# Nanobody variants against a DUF4219 domain-containing protein

Target, a DUF4219 domain-containing protein from Mesangiospermae: MIQPQIPRLTKTNYGNWNIQMKALLGSQDCWDIVVKGYVEPENAAAEAVLTNEEKRALKDARKRDQRTLYYIFQAVDESNFEKIAEATTAKQAWETCKNHSKELRKQKRYVFNHSEPSLRC

Starting nanobody, numbered sequentially along the chain: EVQLVESGGGLVQPGGSLRLSCAASGFTSSIYMMGWFRQAPGQEREFVALINLRDGIDDYSDSARGRFTISRDNAKNTVYLQMNSLKPEDTGVYFCAAPNRRRSGKEPSRQYWGQGTQVTVSS

Structure prediction before any mutation:
């Protein structure tokens, strides 16, 4: 079965995944939407008062965000997908992946640093 | 469980057209976006197009824009990719993909991929 060559986030590869995904999303002009996000109007009334230029920029941001989110969904293993499945923006999904990977690295360092021989219990 | 089945690939000459289909079956009510990636041998899988199934808003990669059109038939749970003005650079395996965002907890959230359909544009 052919496997995708899109970087795939696992429990152990955040560093490489992060580098590859930044390059990939940057090449598609989508990295800034991950870092900065974009501002959604609070409601329909707030959207209605936007200028035509602001409405066009909002439409573009929504499309880019949806495309980037779709790409991130395809770039994670099932365990990570379950953590980001409810994300509604690319920034939210990315930060969830980043924070989970940091927590796993902390757990590994803690286990290593506290894995000393114990005396008899 | 959701299954995605692609069809419509084949051999065409440069400038030709193909229409790919991706039919979704199973518990499809939680699928809200579907789209296409493609992969040439030795290359990374790349985004081609997506469509939001709830509002019909579509988006395309720069290489697809103006030549490819994604569309939906919600009654059949099927998405189509009309590919026109095909070039040798479009050669590859085309994969349909859909994230499934479960809200009830009866089925785990997961991403789904089809097995792929081969598109070959002879040079």
């Amino acid at each position: 079965m052919i496997q995708p060559q899109i970087p795939r986030l696992t429990k152990t590869n955040y560093g490489n995944w992060n580098i590859q995904m930044k390059a990939l999303l940057g090449s598609q002009d989508c990295w800034d939407i991950v870092v900065k996000g974009y501002v959604e109007p609070e409601n329909a009334a707030a959207e209605a008062v936007l200028t035509n230029e602001e409405k066009r920029a909002l439409k573009d941001a929504r499309k880019r965000d949806q495309r980037t989110l779709y790409y991130i969904f395809q770039a994670v293993d099932e365990s990570n997908f379950e953590k980001i499945a409810e994300a509604t923006t690319a920034k939210q999904a990315w930060e969830t992946c980043k924070n989970h990977s940091k927590e796993l690295r902390k757990q590994k360092r803690y286990v290593f640093n506290h894995s000393e021989p114990s005396l008899r219990c | 469980e959701v299954q995605l089945v692609e069809s419509g690939g084949g051999l065409v000459q440069p400038g030709g057209s193909l229409r790919l289909s991706c039919a979704a079956s199973g518990f499809t009510s939680s699928i809200y976006m579907m789209g296409w990636f493609r992969q040439a041998p030795g290359q990374e899988r790349e985004f081609v197009a997506l469509i939001n199934l709830r509002d019909g808003i579509d988006d395309y990669s720069d290489s697809a824009r103006g030549r490819f059109t994604i569309s939906r038939d919600n009654a059949k749970n099927t998405v189509y990719l009309q590919m026109n003005s095909l070039k040798p650079e479009d050669t590859g395996v085309y994969f349909c993909a859909a994230p499934n965002r479960r809200r009830s907890g009866k089925e785990p959230s997961r991403q789904y991929w089809g097995q792929g359909t081969q598109v070959t544009v002879s040079s």

All structures and changes in binding were computed, and none was confirmed by measurement.

## The surface around target Tyr70 and Phe81

A97S+Q111W reduced predicted binding relative to the starting nanobody, which remained the working design. In the binder's CDR3, Ala97 had hydrogen-bonded through its backbone to target Tyr70, and Gln111 had rested against target Phe81. The variant could not be placed reliably on the target. A bulky tryptophan or an added hydroxyl may have disturbed the fit against these aromatic rings.

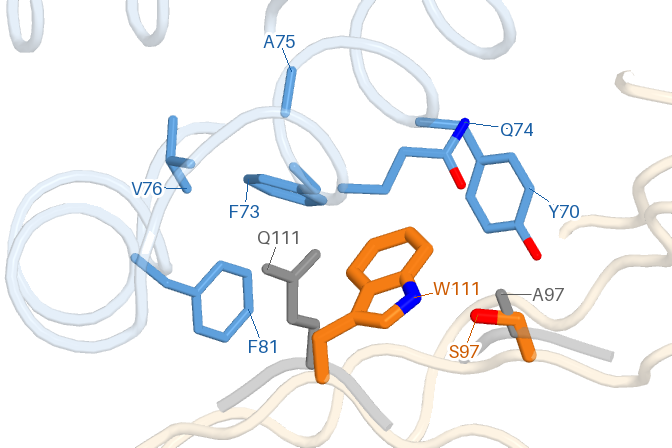
A97S+Q111W near target Tyr70, Phe73, Gln74 and Phe81, with old side chains in gray, new ones in orange and target residues in blue. These views use one predicted model apiece and draw its polar contacts as dashes; the text goes by what most predictions agree on, which may be fewer bonds.

With G35Y+D59E+P99Y, the modelled interaction became much weaker, and the mutations were dropped. Binder Gly35 in CDR1 had made a backbone hydrogen bond to target Tyr70, Asp59 in CDR2 had formed a salt bridge with target Arg67, and Pro99 in CDR3 had nestled among target Tyr70, Phe73 and Phe81. No dependable complex emerged. Tyrosines in place of such compact residues plausibly crowded the interface.

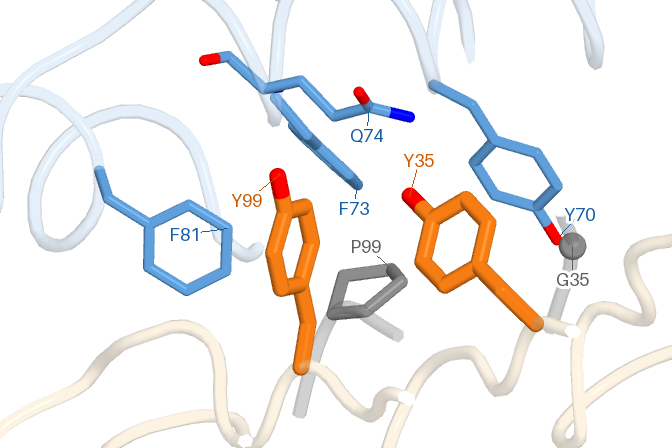
G35Y and P99Y beside target Tyr70, Phe73, Gln74 and Phe81.

The predicted effect of G35E+N100S was strongly negative, so the working design stood. Binder Asn100 in CDR3 had only grazed target Phe81, whereas Gly35 lay close enough to bond to target Tyr70. The variant's binding position was uncertain, but forcing a charged side chain into the space beside a glycine seemed the likelier problem.

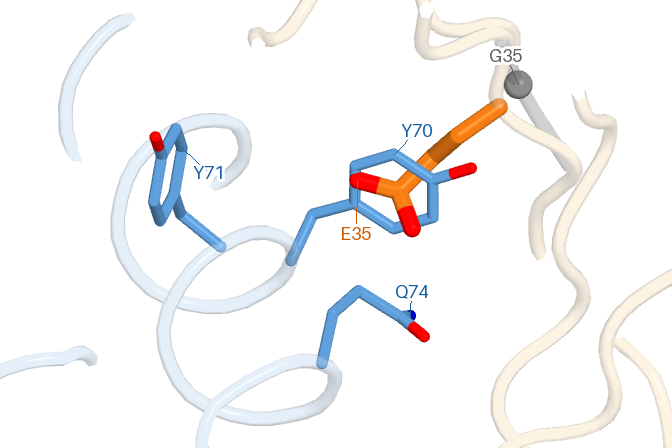
G35E laid onto the earlier design's pose, with target Tyr70, Tyr71 and Gln74.

## The edges near target Thr88 and Glu78

M34V+D55K improved predicted binding and became the working design. In CDR2, binder Asp55 had lacked a steady partner, while Lys55 lay against target Gln66 and hydrogen-bonded to the backbone of target Thr88. Lysine's length and hydrogen-bond-donating tip may suit that loop. Binder residue 34 in CDR1 hardly touched target Tyr70 in either form, though it could have acted indirectly.

Elsewhere, binder Met33 gained contact with target Phe73, Ile57 reached target Gln66, and Arg101 formed a salt bridge with target Glu86. Binder Asp58 lost its backbone hydrogen bond to target Lys63, and Gln111 left target Phe81.

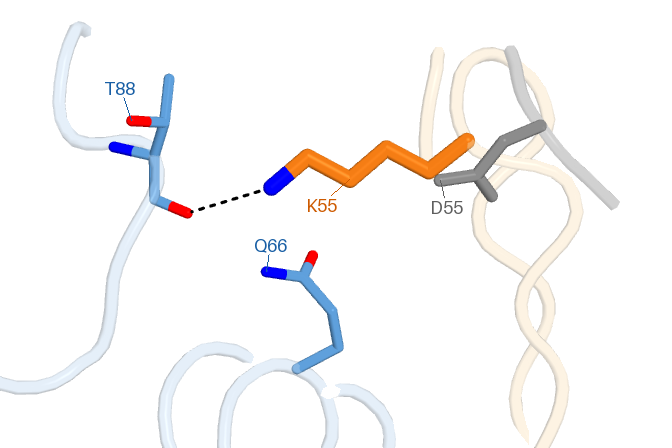
D55K with target Gln66 and Thr88, the old binder laid onto the new pose.

P108R+S109D, both in CDR3, was predicted to be harmful and was not kept. Binder Ser109 had sat against target Phe81 and Glu82, but Asp109 held no steady contact, possibly because the glutamate repelled it. Binder Arg108, replacing a proline with no stable partner, only brushed target Glu78. A new salt bridge between binder Asp58 and target Lys63 did not make up the difference.

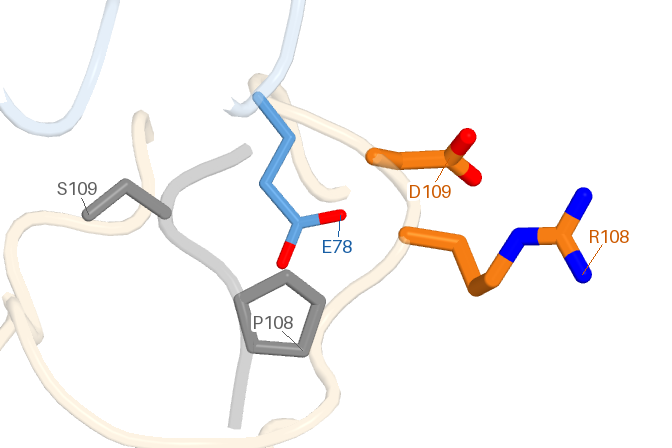
P108R+S109D near target Glu78, the old binder laid onto the new pose.

## The target helix from Lys63 to Gln74

Predicted binding was greatly reduced by L50D+D59V+P99F, which was set aside. In CDR2, binder Leu50 had covered target Arg67 and Tyr70, while Asp59 had touched target Lys63 and paired with target Arg67. With no trustworthy structure for the variant, several explanations stayed open: a charge at a hydrophobic contact, a lost salt bridge, or a phenylalanine too large for the space binder Pro99 filled against target Phe73 and Phe81.

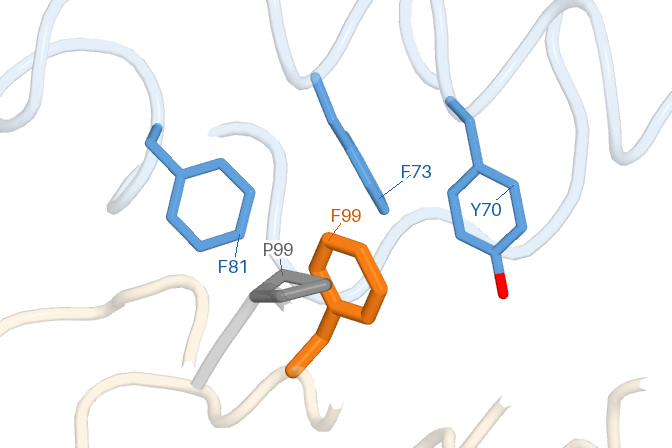
P99F among target Tyr70, Phe73 and Phe81.

Y32F+L50E+Q111N made the modelled interaction much weaker and was discarded. Binder Tyr32 in CDR1 had only skimmed target Phe73 and Ala87, and Gln111 had leaned on target Gln74. The new contacts could not be established. As with aspartate, an acid replacing binder Leu50 may have spoiled the packing on target Tyr70, despite the positive target Arg67 nearby.

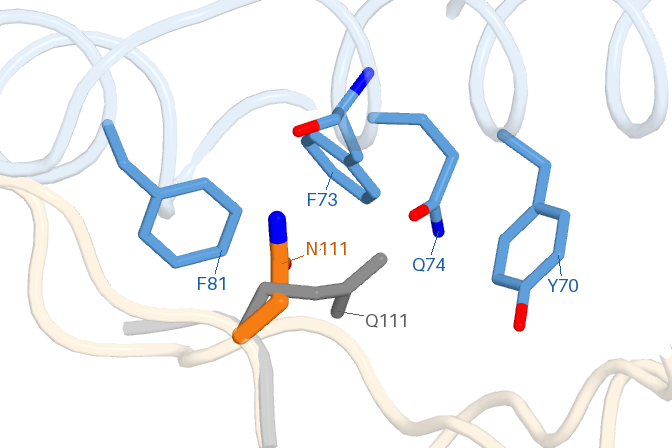
Q111N laid onto the earlier design's pose, with target Tyr70, Phe73, Gln74 and Phe81.

N52L+K55H+P99Y had a strongly negative predicted effect and was not carried forward. Binder Asn52 in CDR2 had hydrogen-bonded to target Gln66, which a leucine side chain cannot do. Histidine was perhaps too short to preserve the bond from binder Lys55 to target Thr88, and binder Pro99 again gave way to an aromatic ring. The model offered no reliable arrangement for weighing these possibilities.

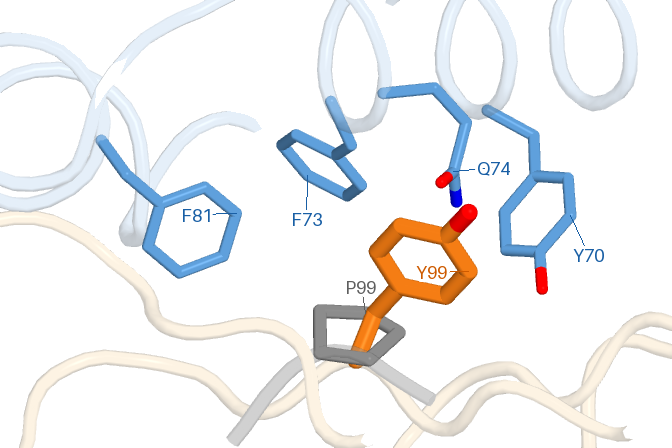
P99Y laid onto the earlier design's pose, beside target Tyr70, Phe73, Gln74 and Phe81.

For L50S+D59Y, predicted binding was sharply reduced, leaving the working design as it was. Both original binder residues had engaged target Arg67, Leu50 by packing and Asp59 by charge. An arginine offers a hydrocarbon stem and a positive tip, and this variant may have lost its match to both. No convincing binding geometry was found.

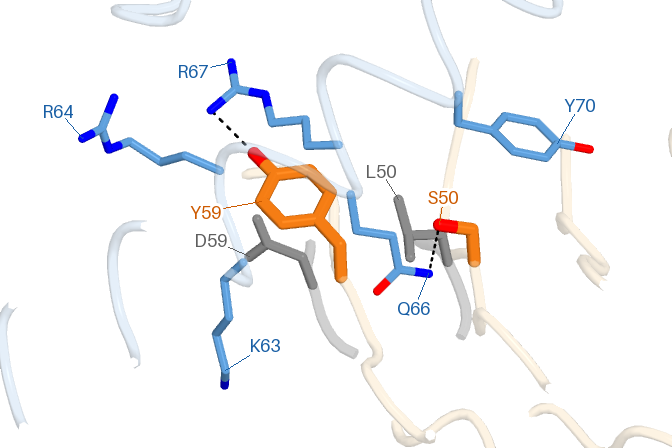
L50S+D59Y facing target Lys63, Gln66, Arg67 and Tyr70.

The modelled interaction got weaker with D58R+Q111Y, and neither mutation was retained. Where binder Gln111 had rested on target Gln74, Tyr111 lay against target Tyr70, Phe73 and Gln74 and hydrogen-bonded to that tyrosine. Binder Met33 also reached target Leu69. These richer contacts did not explain the result. Binder residue 58 in CDR2 stayed at the fringe of target Lys63, where reversing its charge could have introduced repulsion.

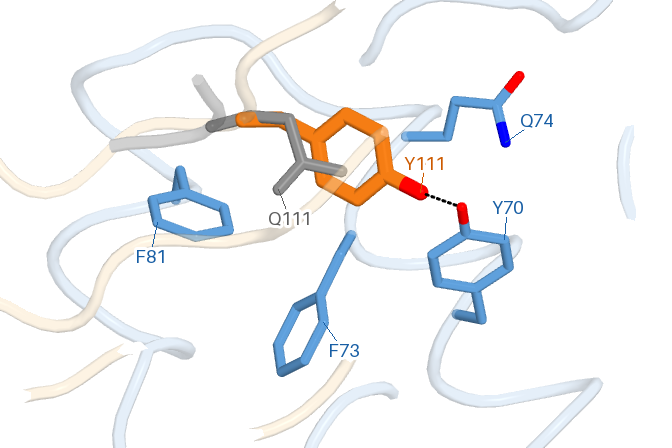
Q111Y with target Tyr70, Phe73, Gln74 and Phe81.

## CDR2 and the CDR3 contacts from target Glu78 to Glu86

N52Y+P99M+S109W was predicted to be very harmful and was rejected. It put large side chains where binder Asn52 had bonded to target Gln66 and where binder Pro99 and Ser109 had met target Phe81. The variant could not be positioned with confidence. Crowding was a reasonable inference, though no single mutation could be blamed.

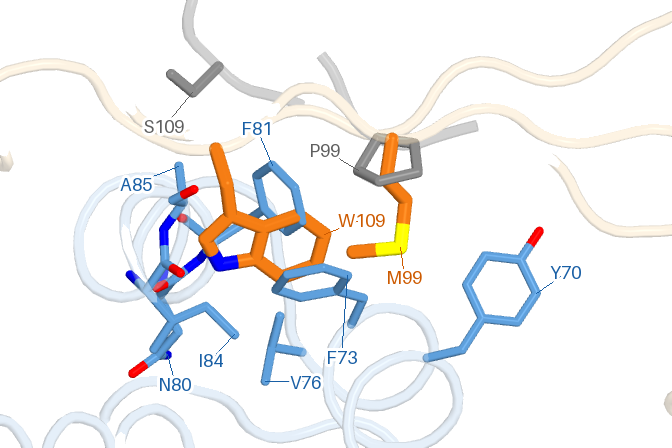
P99M and S109W laid onto the earlier design's pose, near target Phe73, Phe81, Ile84 and Ala85.

D58W+R101W greatly reduced predicted binding, and the working design was kept. Binder Arg101 in CDR3 had lain along target Ala85 and Glu86, hydrogen-bonding to the backbone of the former and forming a salt bridge with the latter. Trp101 exchanged all this for contact with target Phe73, probably a poor trade. Binder Trp58, like the aspartate before it, scarcely met target Lys63, although losing the negative charge may also have mattered.

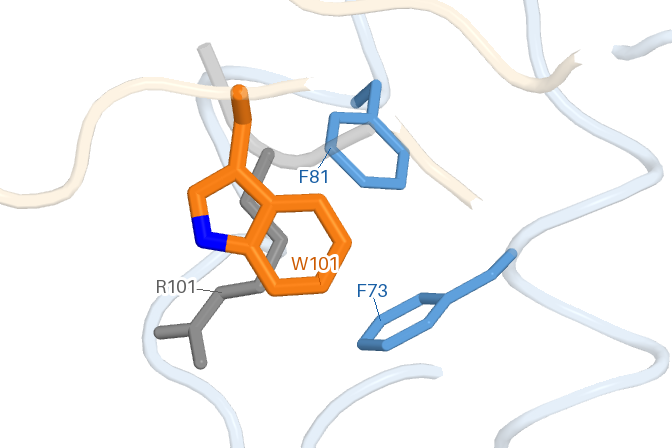
R101W near target Phe73 and Phe81, the old binder laid onto the new pose.

V34M+D59E left predicted binding essentially unchanged and was not adopted. Binder Glu59 kept the salt bridge to target Arg67 and the contact with target Lys63, suggesting that either acid could serve. Binder Glu46 gained a hydrogen bond to target Gln3, and Arg102 a salt bridge with target Glu82, without net benefit. Restoring binder Met34 at no evident cost hinted that Lys55 drove the earlier gain, though this was not an isolated test.

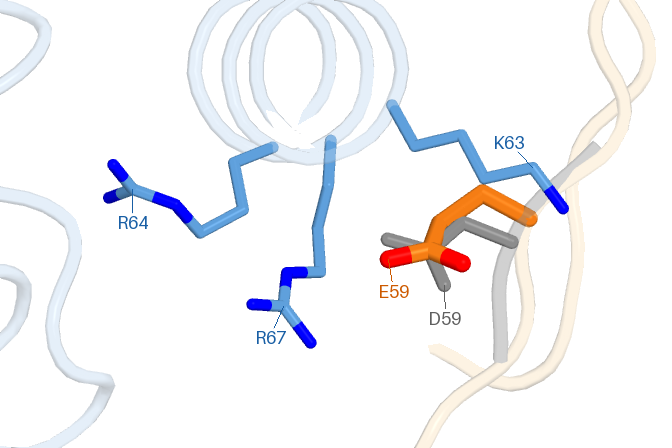
D59E beside target Lys63, Arg64 and Arg67.

R101Y+S109G+R110T had a negative predicted effect and was dropped. Binder Tyr101 lay against target Phe81, Glu82 and Ala85 but lacked the arginine's polar bonds. Binder Gly109 gave up the packing on target Phe81 and Glu82, and Thr110 lost the salt bridge that Arg110 had made with target Glu78.

The nanobody shifted, perhaps because its charged anchors were gone. Its framework residues Phe37 and Trp113 left target Gln74, and Phe47 left target Arg67, although binder Tyr32 and Asp58 made new contacts.

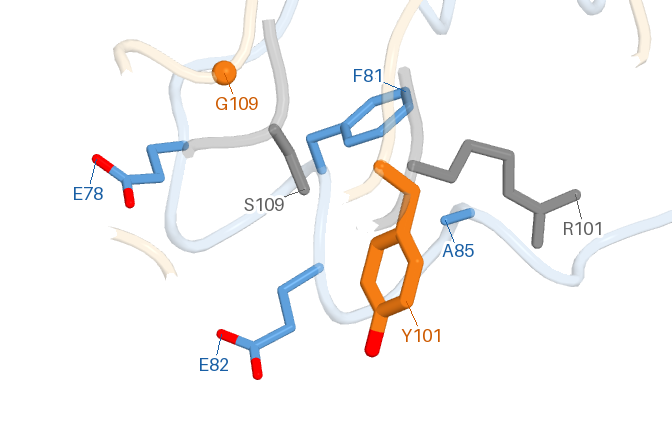
R101Y and S109G with target Glu78, Phe81, Glu82 and Ala85, the old binder laid onto the new pose.

Predicted binding was much reduced by D58E+D59W+Q111L, and none of these mutations was carried forward. Binder Asp58 had made only glancing contact with target Lys63, while Asp59 had rested on that lysine and formed the salt bridge with target Arg67. Binder Gln111 had lain against target Gln74. The variant's placement was too uncertain to show new contacts. Replacing the acid at 59 with a bulky, uncharged tryptophan was a plausible cause, in keeping with the variants that put valine or tyrosine there, though the other mutations may have contributed.

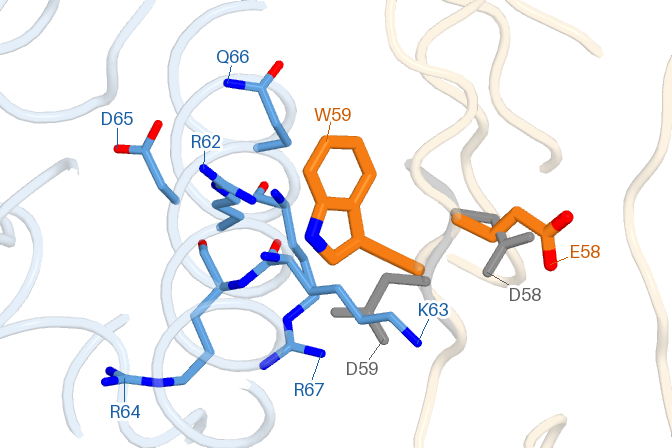
D58E and D59W laid onto the earlier design's pose, near target Arg62, Lys63, Gln66 and Arg67.

With L50I+N100T+S109P, the modelled interaction got stronger, and the variant became the working design. Binder Ile50 kept leucine's contacts with target Arg67 and Tyr70 and also met target Gln66. Binder Pro109 rested on target Phe81 and Ala85, where serine had met target Phe81 and Glu82, while binder Thr100 remained marginal. Compact nonpolar side chains may have fitted these helical surfaces better, but the mutations' contributions were not separated.

Binder Tyr32 gained packing on target Phe73, Glu46 met target Gln3, and Asp58 formed a salt bridge with target Lys63. Binder Arg101 lost its salt bridge with target Glu86 and its packing on target Ala85, and Trp113 left target Gln74.

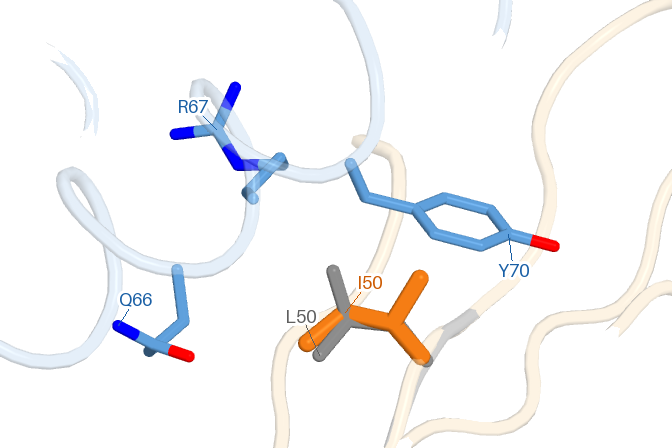
L50I against target Gln66, Arg67 and Tyr70.

## The interface as a whole

The best design carried M34V+L50I+D55K+N100T+S109P. Its predicted binding was greatly improved over the start, and its interface was modelled with moderate confidence.

Final sequence: EVQLVESGGGLVQPGGSLRLSCAASGFTSSIYMVGWFRQAPGQEREFVAIINLRKGIDDYSDSARGRFTISRDNAKNTVYLQMNSLKPEDTGVYFCAAPTRRRSGKEPPRQYWGQGTQVTVSS

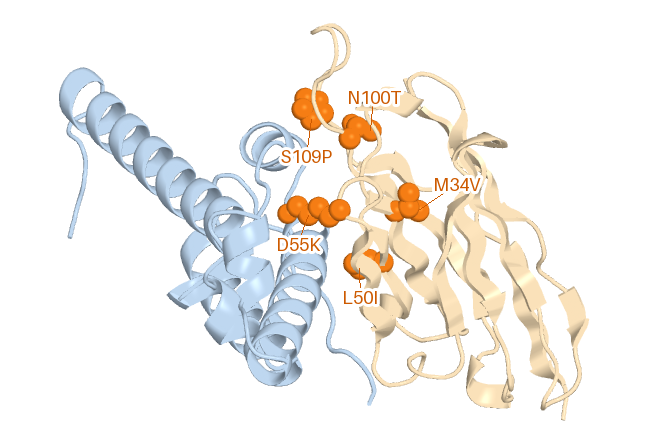
The final complex, with the target in pale blue, the binder in pale orange and side chains that differ from the start as orange spheres.

The predictions favored a close-fitting hydrophobic center over target Tyr70, Phe73 and Phe81. The binder supplied it with Met33, the framework aromatics Phe37 and Phe47, a branched aliphatic residue at 50, and compact residues at 35, 97, 99 and 109.

Around that center, they favored complementary polar groups on the binder: an acid at 59 for target Arg67, Asp58 near target Lys63, Asn52 for target Gln66, and Lys55 for the backbone of target Thr88. Binder Arg101 suited the stretch around target Glu86, and Arg110 paired with target Glu78.

Because mutations were always combined, the warnings remained inferences. The predictions disfavored larger side chains at binder positions 35 and 99, polar or acidic residues at 50, loss of the acid at 58 or 59, aspartate or tryptophan at 109, and removal of the arginines at 101 and 110. No variant that added an aromatic ring improved predicted binding, even when the ring made new contacts.